The target was the RNase H type-1 domain of the Gag-Pol polyprotein from xenotropic MuLV-related virus.

Target sequence: PDADYTWYTDGSSFLQEGQRRAGAAVTTETEVIWARALPAGTSAQRAELIALTQALKMAEGKKLNVYTDSRYAFATAHVHGEIYRRRGLLTSEGREIKNKNEILALLKALFLPKRLSIIHCPGHQKGNSAEARGNRMADQAAREAAM

Starting minibinder: QESEEEDAELREFADDFFAEYEGRLSKEEQRELLRALMRKAGIPVVDVPPFTKEYLFFLLKKIMERQ

Computed backbone of the complex, before any changes:
Amino acid sequence: PDADYTWYTDGSSFLQEGQRRAGAAVTTETEVIWARALPAGTSAQRAELIALTQALKMAEGKKLNVYTDSRYAFATAHVHGEIYRRRGLLTSEGREIKNKNEILALLKALFLPKRLSIIHCPGHQKGNSAEARGNRMADQAAREAAM
Amino acid sequence: QESEEEDAELREFADDFFAEYEGRLSKEEQRELLRALMRKAGIPVVDVPPFTKEYLFFLLKKIMERQ
């Protein structure tokens, strides 16, 4: 009720003619705020992390409610976010870590909004709720950008 | 069917986390993490269970259900 922005994020990764194409998007229920093709080979998890991170960056200093259908991105923000808040990043040992750069970017971005709520919604819903419409908008934008 | 696919994504997160990060947390830090997640999940923080992959998965599902 008191958020400045309510945004929906999605990352898409799919095979087309033997190549993995990917895209990410940030939308409202009706408008694309940001959408980009991602480098070939980008995984779905990575794309979702990138989309969520971008929304946080664009909401710097603002009160944001942001929706994701990615359980991976949701879990990353909550678990690593708690650890990062208390002690900083767990990457000091130089180990190769899956999605390390994207996780780091997300964690740094978590502090940019003035207030933040990250909300999980099921993907590909058929209903007409705001969440279903917003998720479909973001999904379509991410896929179109990847093409 | 949908539930299995959604659970697989959380299981992948938990597998990745335990493979890459769990050993970098002291027992005290593990308890602090669990307390924070239990509060988010709406579970009374009376007795902190062992830090396991299965309990982390359970907490994440609970946090999602509360929205």
């Amino acid at each position: 009720p008191d958020a400045d922005y309510t945004w929906y994020t999605d990352g898409s990764s799919f095979l087309q003619e033997g190549q993995r194409r990917a895209g990410a998007a940030v939308t409202t229920e009706t408008e694309v705020i940001w959408a980009r093709a991602l480098p070939a080979g980008t995984s779905a998890q990575r794309a979702e992390l990138i989309a969520l991170t971008q929304a946080l960056k664009m909401a710097e200093g603002k009160k944001l409610n942001v929706y994701t259908d990615s359980r991976y991105a949701f879990a990353t923000a909550h678990v690593h976010g708690e650890i990062y808040r208390r002690r900083g990043l767990l990457t000091s040992e130089g180990r190769e870590i899956k999605n390390k750069n994207e996780i780091l970017a997300l964690l740094k971005a978590l502090f940019l909004p003035k207030r933040l709520s990250i909300i999980h919604c099921p993907g590909h819903q058929k209903g007409n709720s705001a969440e279903a419409r917003g998720n479909r908008m973001a999904d379509q934008a991410a896929r179109e950008a990847a093409m | 069917q949908e539930s299995e696919e959604e659970d697989a994504e959380l299981r992948e997160f938990a597998d990745d986390f335990f493979a890459e990060y769990e050993g970098r947390l002291s027992k005290e830090e593990q308890r602090e993490l669990l307390r924070a997640l239990m509060r988010k999940a709406g579970i009374p923080v009376v007795d902190v269970p062992p830090f396991t992959k299965e309990y982390l998965f359970f907490l994440l599902k609970k946090i999602m259900e509360r929205q």

All structures and binding outcomes here were predicted by computer, not measured.

## Variant 1: E6D

With E6D in binder helix 1, the complex was predicted to form just as readily. The shorter aspartate still lay against target R71 but lost the salt bridge, suggesting that this charge pair was dispensable. The starting design remained the reference.

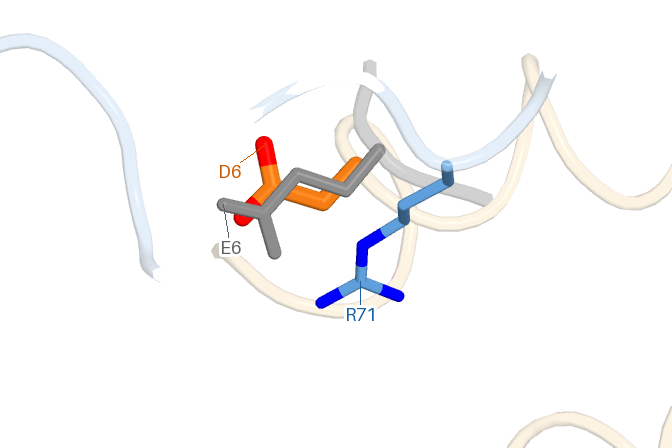
E6D beside target R71, with the old side chain gray, the new one orange and target residues blue. Only one of the repeated predictions is pictured each time, with dashes for its possible hydrogen bonds; the text counts only contacts that most of the models share.

## Variant 2: D16W, I63F, Q67W

Together, D16W, I63F and Q67W were strongly unfavorable for predicted binding. In the reference, D16 paired with target K98, I63 touched target F74, and Q67 hydrogen-bonded to the backbone of target H120. Bulky aromatics may have disrupted these contacts, but no reliable pose emerged to show how.

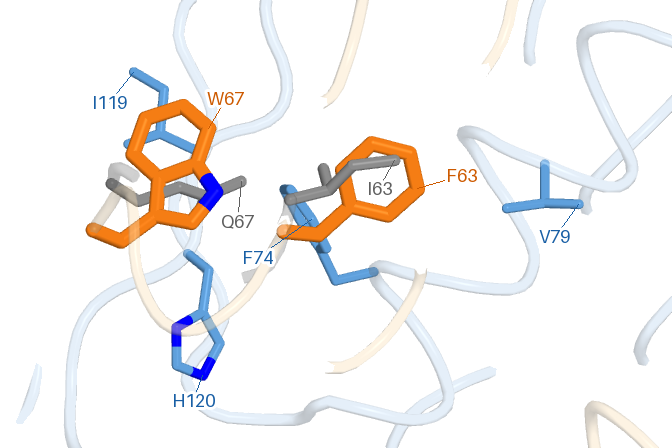
Q67W and I63F near target F74, V79, I119 and H120, with the old binder laid onto the new pose.

## Variant 3: R24K, L60I, M64I

Next came R24K, L60I and M64I: modelled binding worsened. Lysine traded the arginine's bonds with target R87 and E93 for a hydrogen bond to S92. Both helix 3 isoleucines kept their predecessors' partners, so the contacts identified no clear culprit.

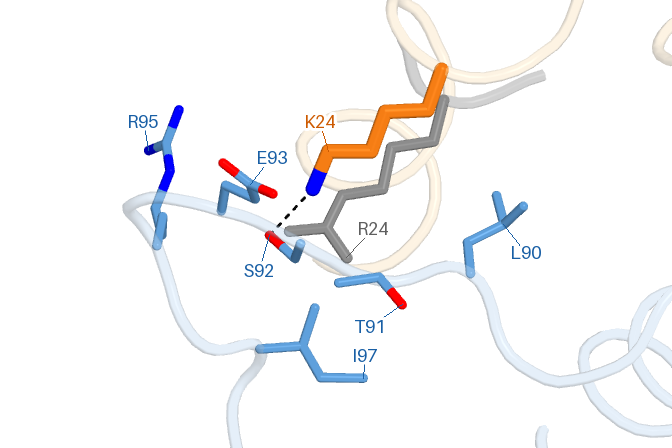
R24K beside target S92, E93 and R95.

## Variant 4: D7W, R24F, R39E

With D7W, R24F and R39E, the binder was expected to bind about as tightly. Salt bridges to target R71 and E93 disappeared, while F24 settled against target R87, T91 and R95, and position 39 no longer put a positive charge near target R86. Gains and losses may have cancelled.

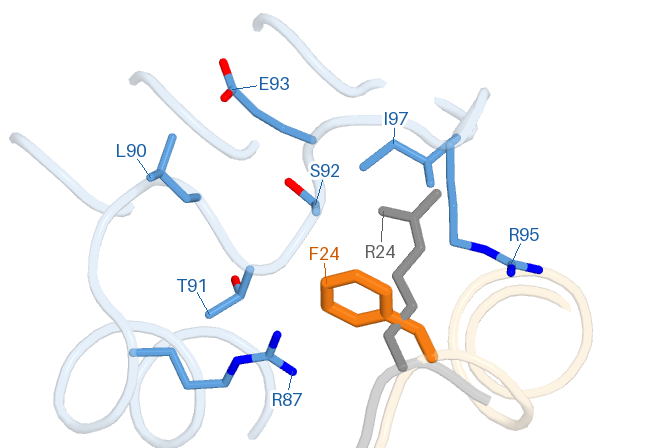
R24F among target R87, T91, E93 and R95.

## Variant 5: E9Y, R24E, A36K

The E9Y, R24E, A36K variant's predicted grip was far looser, and its pose was uncertain. E9 had hydrogen-bonded to target S70 and the backbone of R71 and Y72, an arrangement tyrosine would struggle to copy. A36 had sat against target E82, perhaps leaving little room for lysine despite the opposite charges.

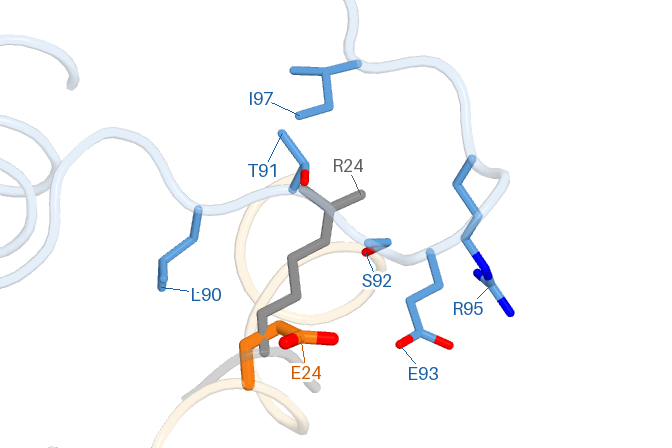
R24E near target S92, E93 and R95.

## Variant 6: E9Y, A19W, Q67V

The computed affinity of the E9Y, A19W, Q67V variant came out far behind the reference, again without a trustworthy pose. A19 had only grazed target R95, while Q67 had contacted target I119 and H120. Suspicion fell on E9Y, shared with the previous variant, although it was never tested alone.

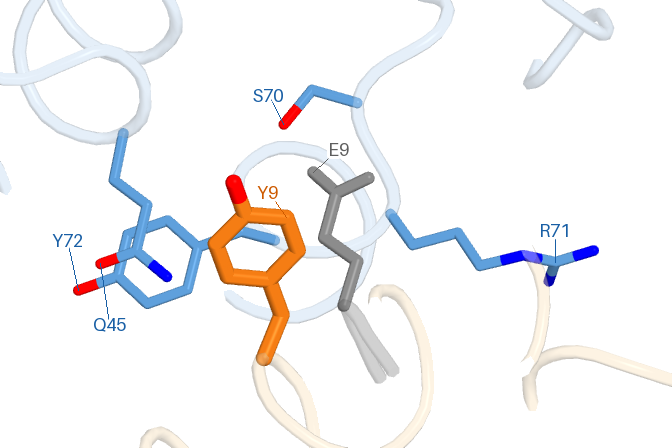
E9Y beside target Q45, S70, R71 and Y72.

## Variant 7: L10W, F13A, L56V

When the binder carried L10W, F13A and L56V, the complex was predicted to form far less readily. F13 had nestled among target Y72, A75, T76, V79 and H80, whereas alanine reached only Y72. W10 added contacts with target F74 and A75, and position 56 stayed peripheral. Emptying that largely hydrophobic site was the likeliest cost.

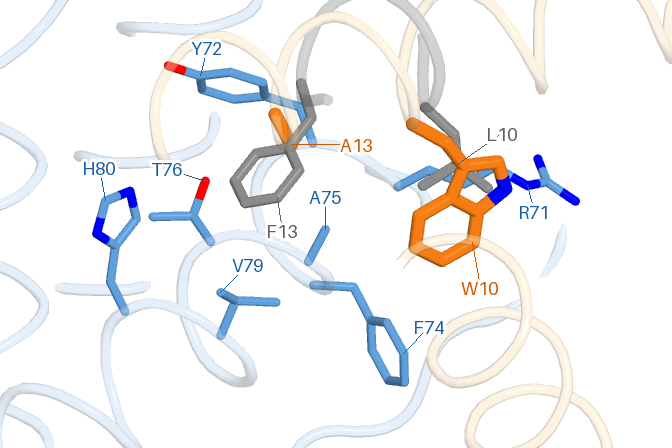
F13A and L10W against target R71, Y72, F74, A75, T76, V79 and H80.

## Variant 8: F13R, R39W, K40R

The combination of F13R, R39W and K40R was highly unfavorable for modelled binding. No dependable pose resulted, but burying a charge in F13's site would plausibly be expensive. K40's bonds to target H78 and E82 may also have suffered.

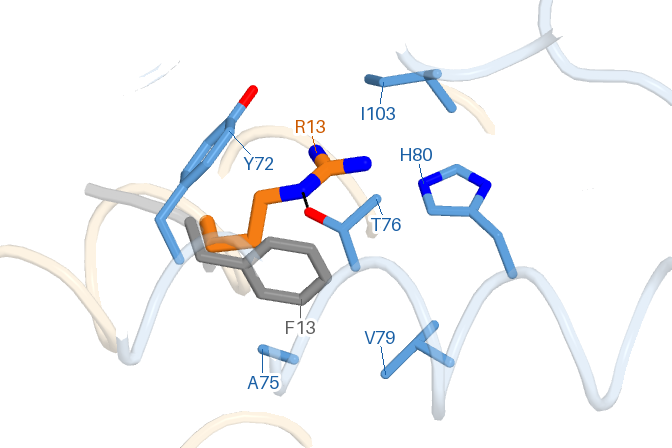
F13R among target Y72, A75, T76, V79 and H80.

## Variant 9: A19D

For A19D alone, predicted binding held. Alanine had brushed target R95, and aspartate hydrogen-bonded to it through the binder backbone, so the new charge apparently added little. The starting design was still the reference.

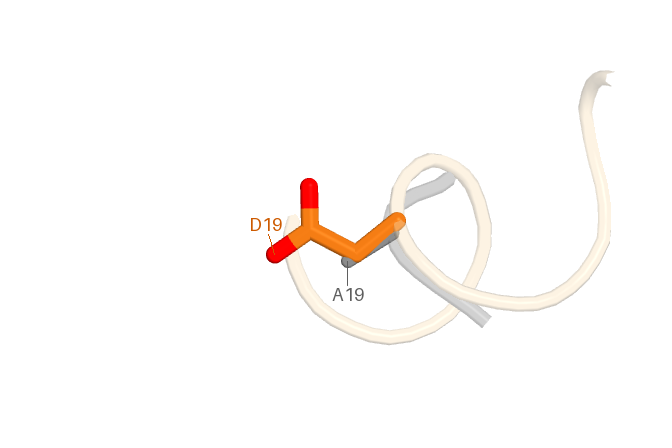
A19D, with no target residue close enough to draw.

## Variant 10: E22G, I63Q, M64I

With E22G, I63Q and M64I, the binder was expected to bind more tightly, and this became the reference. Q63 stayed against target F74 and added packing and a hydrogen bond with H78, a bond isoleucine's side chain cannot make. I64 retained target R71, F74 and H120, while position 22 had no consistent partner before or after. The new bond offered a plausible explanation, but no substitution was isolated.

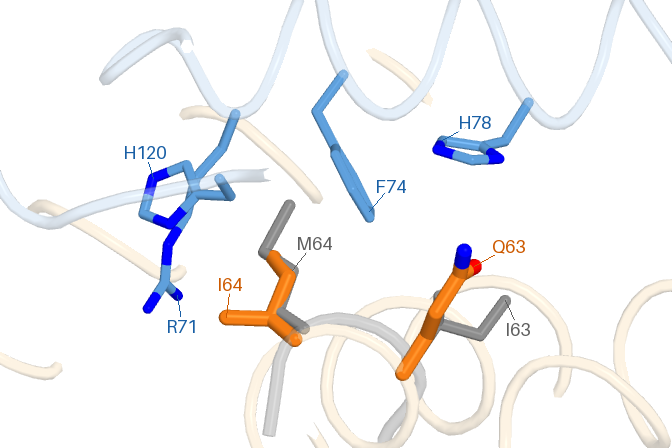
M64I and I63Q beside target R71, F74, H78 and H120.

## Variant 11: R24K, K40R, I64M

The R24K, K40R, I64M variant's modelled grip was looser than the new reference's, and it was dropped. K24 formed a salt bridge with target E93. R40 kept the bridge to target E82 but approached the positive R85, and M64 touched the same residues as isoleucine. Either repulsion or a subtle change in fit could have contributed.

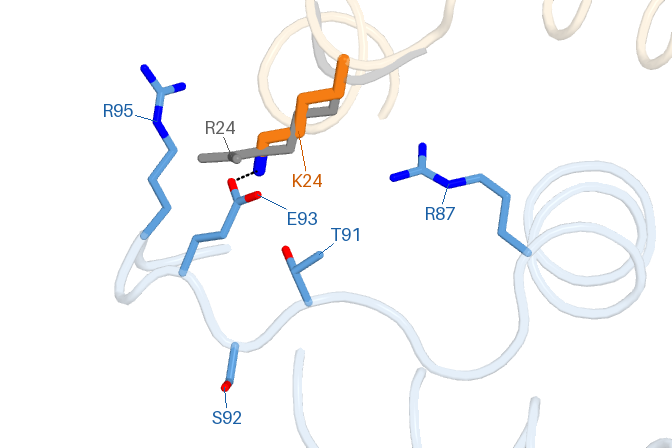
R24K near target R87, S92, E93 and R95.

## Variant 12: A14L, E20G, Y21E

The predicted affinity of the A14L, E20G, Y21E variant came out ahead, and all three were carried forward. Y21 had rested against target H80, L90 and I97. Glutamate stayed against L90, formed a salt bridge with target R87 and hydrogen-bonded to T91. G20 gave up contact with target I97, and position 14 remained off the interface. The new polar contacts may have outweighed the lost packing, though credit belonged to the set.

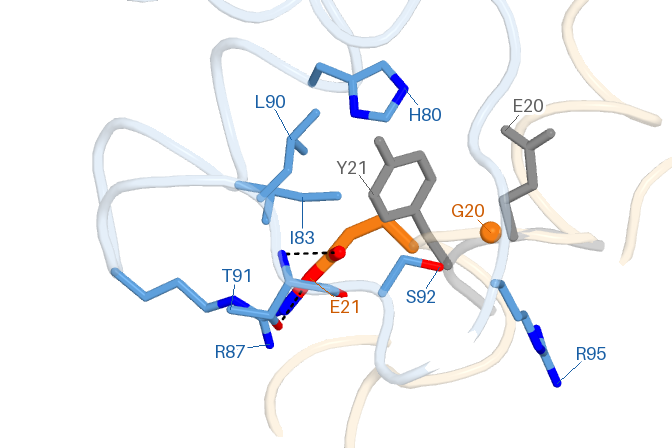
Y21E and E20G near target H80, I83, R87, L90 and T91.

## Variant 13: A36S, K40R, Q63M

After A36S, K40R and Q63M, the complex was predicted to form about as readily, so the reference stood. S36 gained a hydrogen bond to target E82, M63 lost the one to target H78, and R40 again neared target R85. These effects may have offset one another.

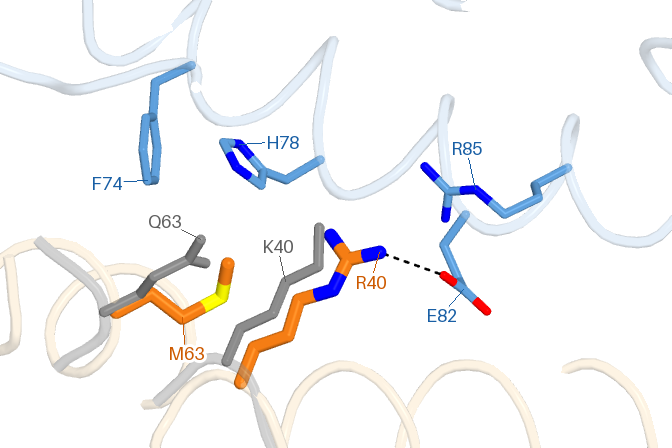
K40R and Q63M beside target F74, H78, E82 and R85.

## Variant 14: R24K

On its own, R24K was neutral for predicted binding and was not kept. Lysine exchanged contact with target E93 for packing and a hydrogen bond at S92. This hinted that other substitutions drove the losses in variants 3 and 11, although their backgrounds differed.

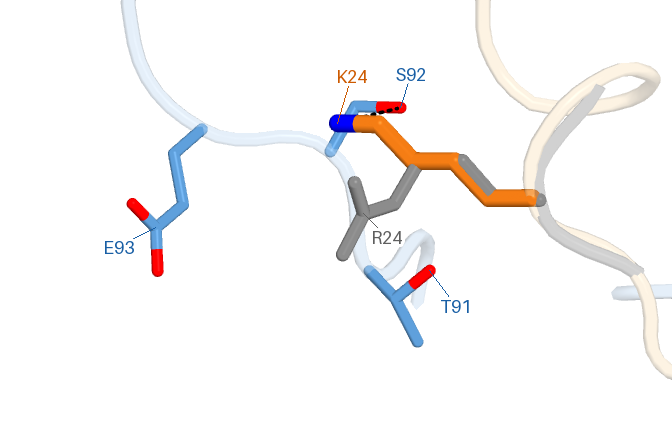
R24K beside target T91, S92 and E93.

## Variant 15: R24V

Here the substitution was R24V: computed binding improved slightly, and it was kept. Where arginine had touched target E93, valine lay against S92, E93 and R95. The backbones of binder F18 and G23 gained hydrogen bonds to target R95, while binder E21 switched its hydrogen bonding from target T91 to H80. A compact, uncharged side chain may have let this target loop settle closer.

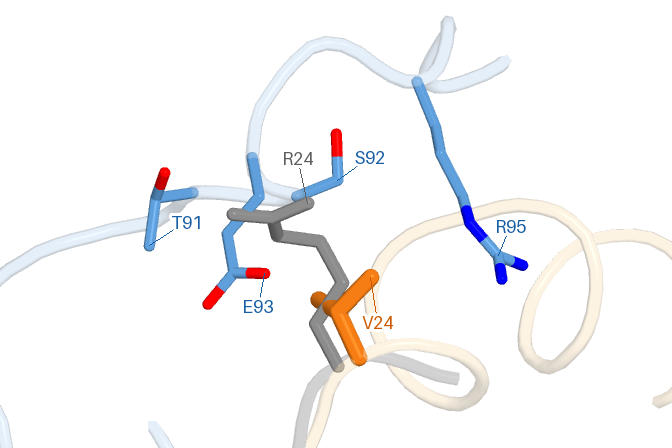
R24V beside target T91, S92, E93 and R95.

## What the predictions favored

The best design was variant 15, which carried A14L, E20G, Y21E, E22G, R24V, I63Q and M64I and was predicted to bind far better than the start.

Final sequence: QESEEEDAELREFLDDFFAGEGGVLSKEEQRELLRALMRKAGIPVVDVPPFTKEYLFFLLKKQIERQ

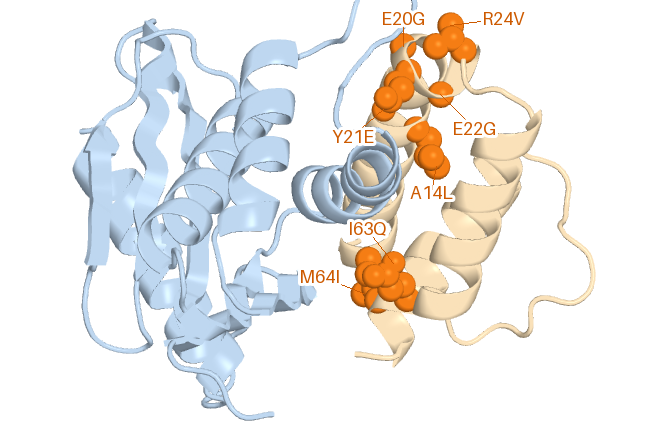
The final complex, with the target pale blue, the binder pale orange and side chains that differ from the start as orange spheres.

The predictions favored a hydrophobic center, with binder F13, F17, L33 and L60 covering the target's helical surface around A75, V79 and I83. Acidic binder residues flanked it: E9 met the backbone of target R71 and Y72, E12 and D16 paired with target K98, and E21 and E29 paired with target R87. The best design also placed binder K40 and Q63 as hydrogen-bonding partners for target H78, hydrophobic I64 against target F74, and a small valine at position 24 against the target's S92 to R95 loop.

The changes to avoid, all inferred from combined substitutions, were alanine or arginine at binder position 13, tyrosine at 9, and large aromatics placed together at 16, 63 and 67.